# Mutating an antibody Fv against translation initiation factor IF-1

Target, translation initiation factor IF-1: MAKQDMIELDGVVVDTLPNAAFKVKLENGHEILAHVSGKIRMHHIRILPGDRVTVEISPYDLTRGRITFRRK

Starting Fv, with heavy (HC) and light (LC) chains each numbered sequentially: VH: QVQLVQSGAEMKKPGSSVKVSCKASGGPLSIFQIDWVRQAPGQGLEWMGGIFPLFGTIKYAEKFQGRLTITADRATNTAYMELSSLRFEDTAIYYCARQIVYKIRGYDDEYWGQGTLVTVSS VL: DIVMTQSPLSLPVTPGEPASISCRSNQSLEKNGLPPKYNWYLQRPGQSPQVLIYFESNRAPGVPDRFSGSGSGTDFTLKISRVEAEDVGVYYCMQYLDSTTTFGPGTKVDIK

Computed backbone of the complex, before any changes:
């Protein structure tokens, strides 16, 4: 499936949740549940509260996002 | 081929309200932020507010809080602004825009409507 | 309340020569290590505004490569390497940091 229409927003991790899920406050003020991407997992990048992240969101499922990038 | 077409010019009296429509063709509005920007005669651009329909997010410039209402109708692919309690200084051209302020994969285009002249006079 | 200023407000130009427009914000447009949130616009006489540069330095489709944007923090510059007659109009910078958007006052570019 094409990844066209995916929305990329920056945000800050506000809380960690079970099963490698995270609560992220996006730059538009919206809070979203996000999981790390496979790339983040394969590189063993640890995500902590306060980290700045880029979240990829499908317009067809706004309940979840995917963390694709951690900025230091 | 995306085009934003706005409703026609309006002549209004002080104290009344105006509603301006912005209909998109050739592409959806709902996954984009749609902003309203006005320009008084001989003046610069002034951001009024905007809507991101997908998230239900609506923002207003502080100056317009309380008298500006922005909405969108996904079924008709149309955004609206309504400005109440009109004053003489509200005479301006009102633009809608689908601006590039978020990265959406596969989209790098920004579109503006043709503008709607609203004249407030006695 | 983010305030944008521009310099100069009026810029007479000679075709073929370079031109430069400055934009300044009263607070950094770079937050939390993220790139600055601003775009550049041109409004030609009698037309709607059009984006020239988005996300700091990306030229919009159809914009010639003589236009470039740069800057950081609070100071941003639009450059035109060789001005052409079609470049006449008013240039605006626009910040979109956080929940608000603000345009600069505009720089009117005219042929001398």
């Amino acid at each position: 499936m094409a990844k066209q229409d995916m929305i990329e927003l920056d945000g800050v991790v506000v809380d960690t949740l079970p099963n490698a899920a995270f609560k992220v406050k996006l730059e538009n003020g919206h809070e979203i549940l996000a999981h790390v991407s496979g790339k983040i997992r394969m590189h063993h990048i640890r995500i902590l509260p306060g980290d700045r992240v880029t979240v990829e969101i499908s317009p067809y499922d706004l309940t979840r996002g995917r963390i694709t990038f951690r900025r230091k | 081929q995306v085009q934003l077409v706005q409703s026609g010019a309006e002549m209004k009296k002080p104290g009344s309200s105006v509603k301006v429509s912005c209909k998109a063709s050739g592409g959806p509005l709902s996954i984009f932020q749609i902003d309203w920007v006005r320009q008084a005669p001989g003046q610069g651009l002034e951001w009024m507010g905007g809507i991101f329909p997908l998230f239900g997010t609506i923002k207003y410039a502080e100056k317009f809080q309380g008298r500006l209402t922005i909405t969108a109708d996904r079924a008709t692919n149309t955004a609206y602004m309504e400005l109440s309690s009109l004053r003489f200084e509200d005479t301006a051209i009102y633009y809608c825009a689908r601006q590039i302020v978020y990265k959406i994969r596969g989209y790098d285009d920004e579109y503006w409507g043709q503008g709607t002249l609203v004249t407030v006079s006695s | 309340d983010i305030v944008m200023t521009q310099s100069p407000l009026s810029l007479p130009v000679t075709p073929g020569e370079p031109a430069s427009i400055s934009c300044r914000s009263n607070q950094s447009l770079e937050k939390n290590g993220l790139p600055p949130k601003y775009n550049w616009y041109l409004q030609r006489p009698g037309q709607s505004p059009q984006v020239l540069i988005y996300f700091e330095s990306n030229r919009a489709p159809g914009v010639p490569d003589r236009f470039s944007g740069s800057g950081s923090g609070t100071d941003f510059t639009l450059k035109i390497s060789r001005v052409e007659a079609e470049d006449v109009g008013v240039y605006y910078c626009m910040q979109y940091l956080d929940s608000t958007t603000t345009f600069g006052p505009g720089t009117k570019v005219d042929i001398k």

All structures and binding effects here are computed, not measured.

## Candidate 1: HC K103M/R105Q/Y107K

What happens when CDR-H3 gives up two positive charges and acquires another?

Prediction: Predicted binding is weaker. Neither this candidate nor the starting design can be placed reliably on the target, so contacts cannot explain the difference. The starting design remains the current lead.

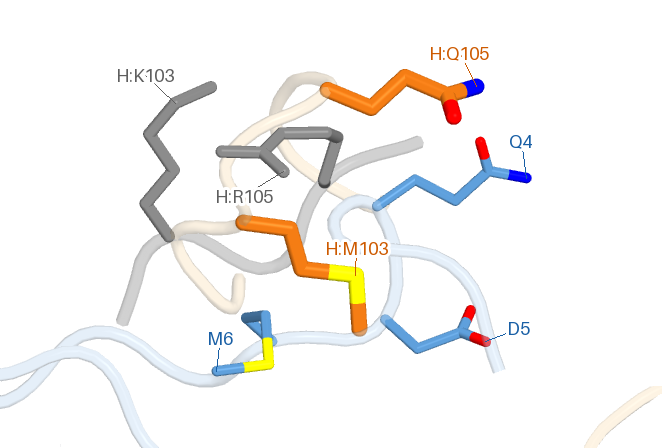
HC R105Q/K103M near target Q4, D5 and M6, with the old binder overlaid on the new pose, old side chains gray, new ones orange and target residues blue. Dashes in these pictures mark polar contacts in a single prediction; the text follows the consensus of the predictions, so the two can differ.

## Candidate 2: HC I104A, LC G33A/K37D

How do two alanines and a charge reversal in CDR-L1 fare?

Prediction: The calculation disfavors them, and they are dropped. The binding geometry is still uncertain, leaving no structural explanation.

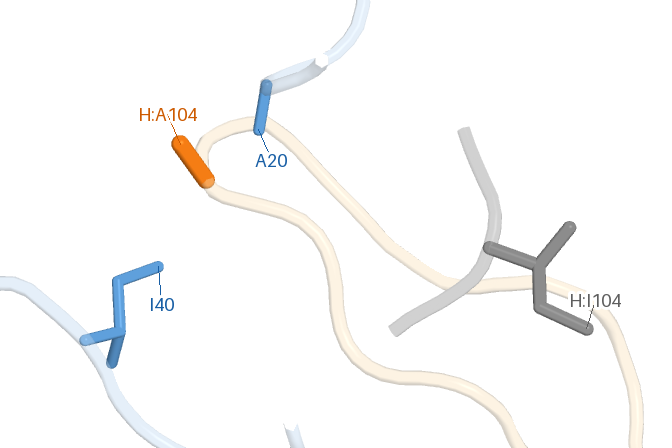
HC I104A near target A20 and I40, with the old binder overlaid on the new pose.

## Candidate 3: HC F55D, LC N32Q

What if an acid replaces a CDR-H2 ring while a CDR-L1 amide lengthens?

Prediction: This is a poorer predicted binder, so the starting design stays. Losing a hydrophobic ring may matter, but there is no dependable model of the complex to check that against.

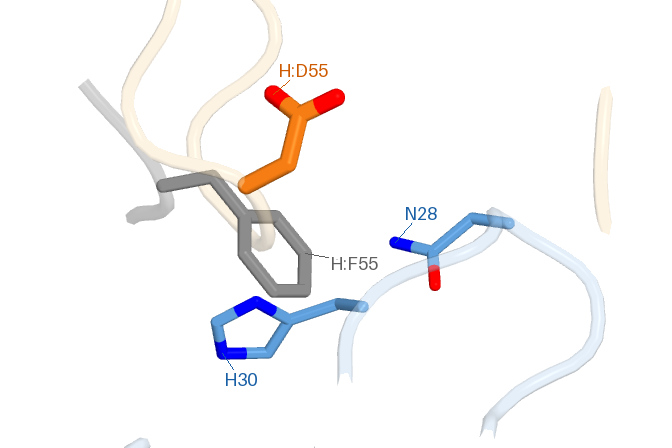
HC F55D near target N28 and H30, with the old binder overlaid on the new pose.

## Candidate 4: HC Y102F/K103R/I104V

What do three conservative mutations in CDR-H3 do?

Prediction: Predicted binding is stronger, and this becomes the current lead. The Fv now has a well-defined position on the target. HC F102 rests against target I7 and L9, HC R103 lies along target E8 with a hydrogen bond between their backbones, and HC V104 touches target D5. Removing the tyrosine hydroxyl plausibly suits the hydrophobic strand residues, though no mutation is tested alone.

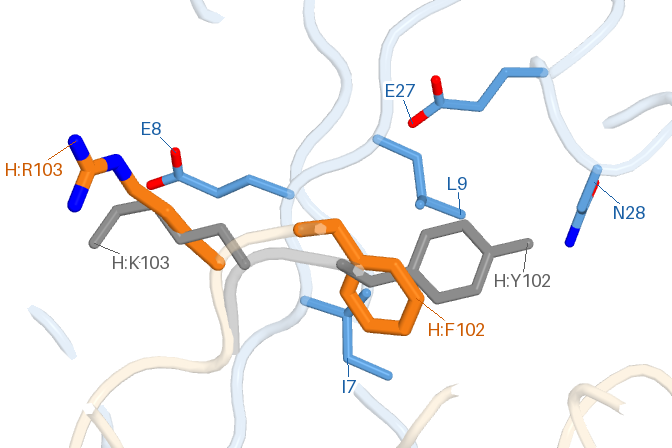
HC Y102F/K103R with target I7, E8, L9, E27 and N28.

## Candidate 5: LC P35R/S99M

How does the Fv respond to arginine in CDR-L1 and methionine in CDR-L3?

Prediction: A large predicted gain makes this the current lead. Neither old residue held a lasting contact. Now LC R35 forms a salt bridge with target D10, and LC M99 lies against target E27 and N28. LC L34 adds a backbone hydrogen bond to target D10 and contact with R71, while LC N32 leaves target R52. The longer side chains seem to extend the interface, and either could drive the gain.

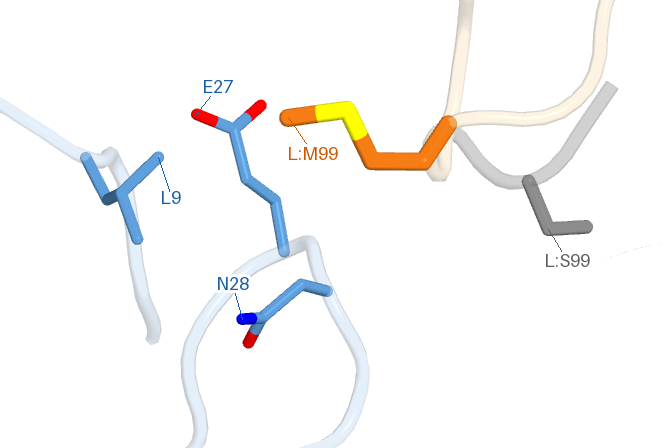
LC S99M with target L9, E27 and N28.

## Candidate 6: HC V104I, LC G33A/R35K

What follows from adding two methyl groups and exchanging arginine for lysine?

Prediction: The result is a predicted loss, and the current lead stands. HC I104 meets target D5 and I7 just as valine does, and LC position 33 stays peripheral. LC K35, however, loses the salt bridge to target D10 and only grazes R52. The hydrogen bond from HC T57 to target H30 also disappears. Lysine may lack the reach and geometry that arginine supplies here.

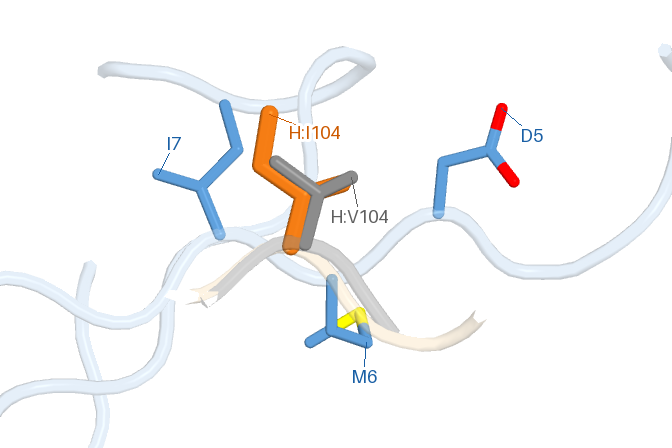
HC V104I with target D5, M6 and I7.

## Candidate 7: HC G56D/Y107H, LC P36A

What comes of placing histidine in CDR-H3 while replacing a glycine and a proline elsewhere?

Prediction: Predicted binding is about the same, and the mutations are not kept. HC H107 preserves tyrosine's hydrogen bond to target D5, though not its packing. The other two positions stay off the target. Contacts gained elsewhere, such as LC L34 with target G11 and V12, may offset losses such as its hydrogen bond to target D10.

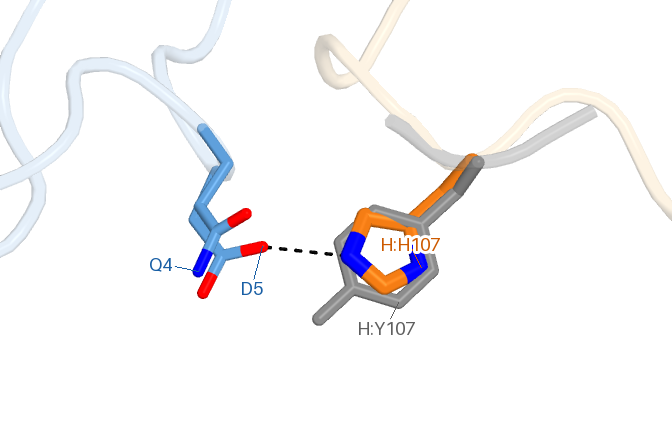
HC Y107H with target Q4 and D5.

## Candidate 8: HC P28T, LC Y38R/D98Q

How does a more positive light chain fare alongside threonine in CDR-H1?

Prediction: It is favored by the calculation and becomes the current lead. Direct contacts do not explain why: before and after, HC position 28 and LC position 38 have no lasting partner, and LC position 98 only brushes target E27.

Elsewhere, LC E30 gains a salt bridge to target R52, HC F52 reaches target N28, and LC L34 meets target G11, although hydrogen bonds to target D10 and H30 are lost. The effect may come from loop rearrangement or from removing an acid near target E27.

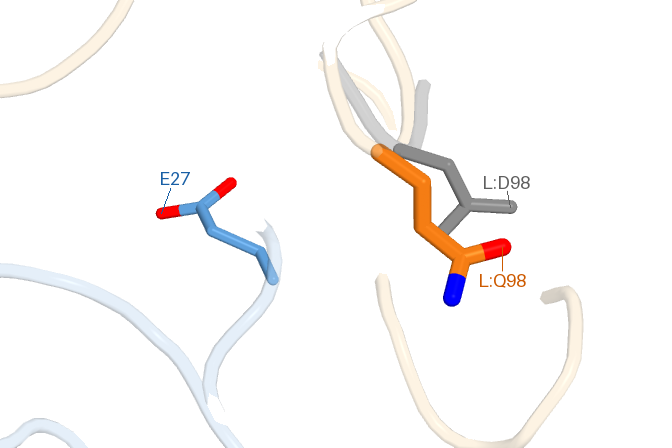
LC D98Q with target E27.

## Candidate 9: HC F55Y, LC E30D/Q98R

What is the effect of an added hydroxyl, a shorter acid and a new arginine?

Prediction: Predicted binding weakens, so the current lead is retained. HC F55 contacts target L9, H30, I57 and L62; tyrosine hydrogen-bonds to the L62 backbone but gives up L9 and I57. LC D30 loses the salt bridge to target R52, perhaps being too short, and LC R98 still only skims target E27. HC F52 also leaves target L9 and N28. Both the reduced packing and the broken bridge could contribute.

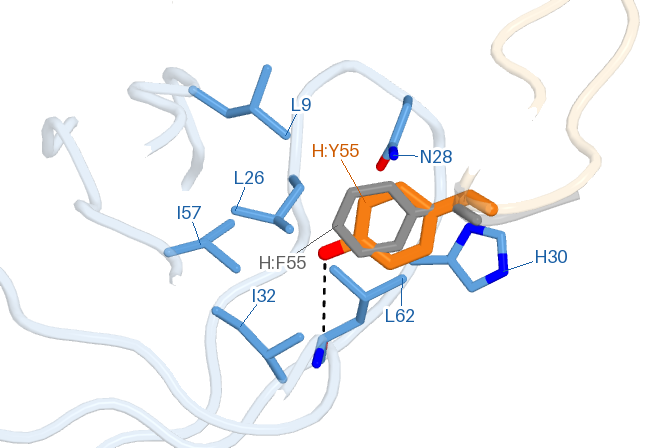
HC F55Y with target L9, H30, I57, L62 and their neighbors.

## Candidate 10: HC T57S/G106N/Y107H

Where do three polar replacements across CDR-H2 and CDR-H3 leave the design?

Prediction: The calculation finds little difference, and the current lead stays. HC S57 gains a hydrogen bond to target H30, HC H107 keeps the one to target D5, and HC N106 loses glycine's faint touch on target Q4. The new bond may balance losses elsewhere, including HC V104 against target I7 and the backbone bond between HC R105 and target D5.

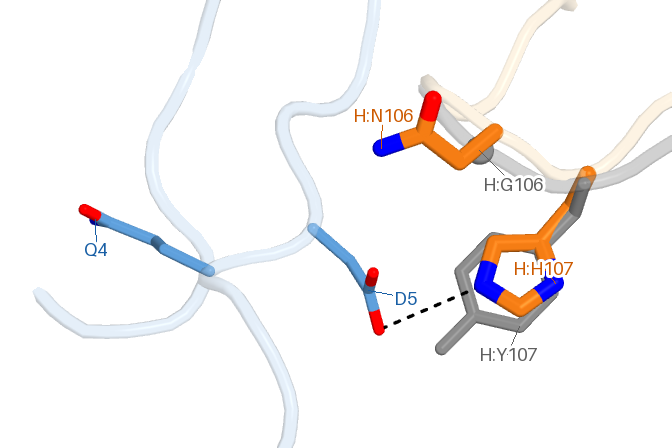
HC Y107H/G106N with target Q4 and D5.

## Candidate 11: HC I34V/Y107H

What if the same histidine is paired with a smaller CDR-H1 side chain?

Prediction: Predicted binding is essentially unchanged, and neither mutation is carried forward. HC position 34 stays clear of the target, while HC H107 again hydrogen-bonds to target D5. Three level results with histidine suggest that tyrosine's extra packing is dispensable.

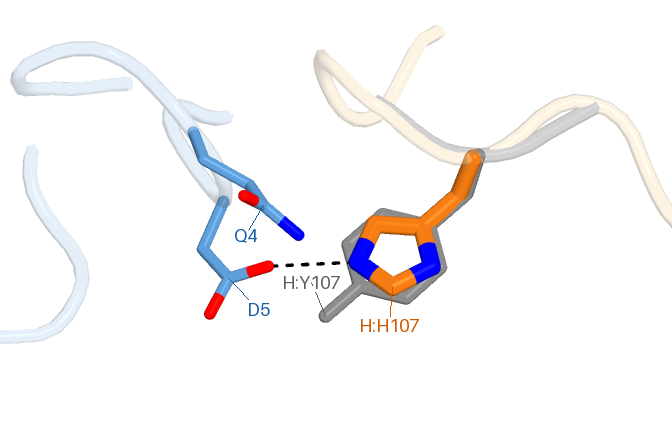
HC Y107H beside target Q4 and D5.

## Candidate 12: HC Q33E/G106N

How does the CDR-H3 asparagine behave together with an acid in CDR-H1?

Prediction: The pair makes a poorer predicted binder and is set aside. Neither residue at HC position 33 holds a target contact, and HC N106 grazes target Q4 as glycine does. HC V104 loses target I7, and HC R105 loses its backbone bond to target D5. Candidate 10 shares those losses at no net cost, so either the new charge is unfavorable or that candidate's other mutations compensate.

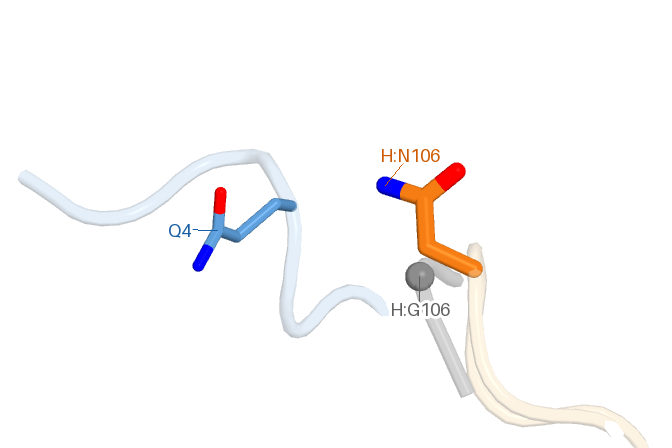
HC G106N with target Q4.

## Candidate 13: HC F52I, LC R38Y/M99S

What happens when isoleucine enters CDR-H2 and two light-chain positions return to their starting residues?

Prediction: Predicted binding is far weaker, and the current lead holds. HC F52 spans target I7, L9 and N28, whereas isoleucine reaches only N28. LC S99 loses methionine's contact with target N28. LC position 38 remains off the target, yet the salt bridge from LC E30 to target R52, which arrived alongside LC R38, disappears. That hints at indirect support from the arginine, although the three effects cannot be separated.

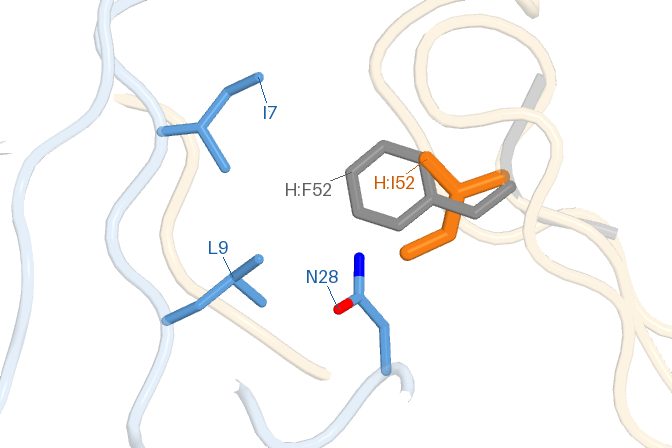
HC F52I with target I7, L9 and N28.

## Candidate 14: HC F102L, LC N32F/Y96F

What results from removing one phenylalanine in CDR-H3 and introducing two in the light chain?

Prediction: The calculation strongly disfavors this candidate, which is dropped. HC L102 keeps target L9 but exchanges I7 for E27, and HC R105 loses its backbone bond to target D5. Both light-chain positions remain marginal, near target V12 and E27. The missing ring over target I7 is a plausible cause, though it is not isolated.

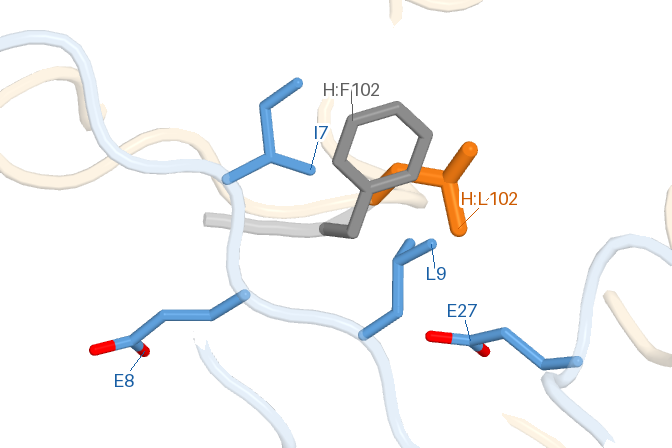
HC F102L with target I7, E8, L9 and E27.

## Candidate 15: HC L54Y/V104E

How do tyrosine and glutamate perform in place of two aliphatic residues?

Prediction: They bring a large predicted loss and are not kept. The Fv shifts on the target. HC L54 touches target P59 and L62, while tyrosine meets I32, I57, D61 and L62 and hydrogen-bonds to the D61 backbone. HC E104 trades packing against target D5 and I7 for a backbone hydrogen bond to D10 and a salt bridge with R71.

Meanwhile, HC F52 loses target I7 and L9, and HC F55 loses target I57. The new contacts apparently cannot repay the disrupted hydrophobic center.

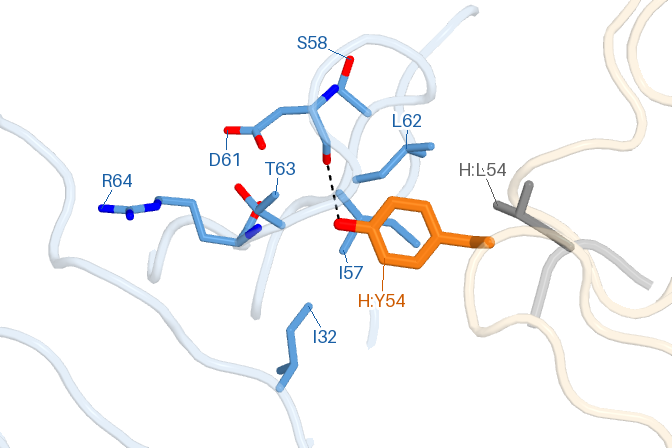
HC L54Y with target I32, I57, D61, L62 and their neighbors.

## Candidate 16: HC L54G/F55W, LC Q98R

What if bulk moves between adjacent CDR-H2 positions while CDR-L3 takes an arginine?

Prediction: This is a much poorer predicted binder, leaving the current lead in place. HC W55 keeps phenylalanine's partners and adds target L26, plus hydrogen bonds to target H30 and the L62 backbone. LC R98 forms a backbone hydrogen bond with target E27. However, HC G54 surrenders leucine's packing against target P59 and L62, and HC F52 comes away from target I7 and L9. These hydrophobic losses probably outweigh the additions.

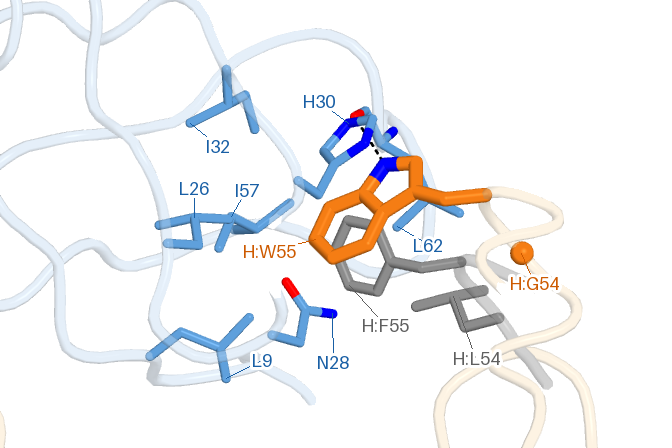
HC F55W/L54G with target L9, L26, H30, I57, L62 and their neighbors.

## The final design

Candidate 8 is the best predicted binder overall, far ahead of the start. It carries HC P28T/Y102F/K103R/I104V and LC P35R/Y38R/D98Q/S99M.

Final sequence: VH: QVQLVQSGAEMKKPGSSVKVSCKASGGTLSIFQIDWVRQAPGQGLEWMGGIFPLFGTIKYAEKFQGRLTITADRATNTAYMELSSLRFEDTAIYYCARQIVFRVRGYDDEYWGQGTLVTVSS VL: DIVMTQSPLSLPVTPGEPASISCRSNQSLEKNGLRPKRNWYLQRPGQSPQVLIYFESNRAPGVPDRFSGSGSGTDFTLKISRVEAEDVGVYYCMQYLQMTTTFGPGTKVDIK

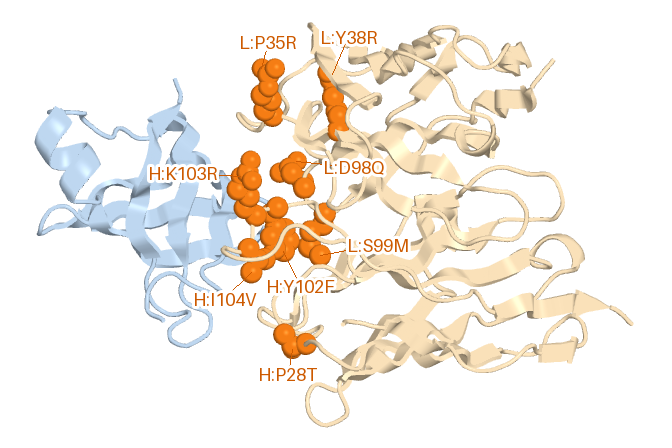
The whole final complex, with the target pale blue, the binder pale orange and side chains that differ from the start as orange spheres.

## What IF-1 wants from a binder

The predictions favor hydrophobic cover over target I7 and L9, supplied by phenylalanines at HC 52 and 102 and flanked by HC I31 and V104. HC L54 and F55 extend it to target I57, P59 and L62. Alongside, HC R103 and R105 pair with the target backbone at E8, D5 and M6, and HC R105 forms salt bridges with target E8 and E56. Tyrosine or histidine at HC 107 can hydrogen-bond to target D5.

On the light chain, the favored design uses long, complementary charges: LC E30 for target R52, and LC K37 for target D10 and E27. LC L34 and M99 add nonpolar packing. Arginines at LC 35 and 38 accompany predicted gains, although neither is a principal contact in the final model.

The calculations disfavor combinations that replace the central phenylalanines, shorten LC E30 or M99, or trade hydrophobic fit for extra polar bonds. Every large predicted loss pulls HC position 52 or 102 off target I7. Because mutations always come in groups here, these position-by-position preferences remain inferences.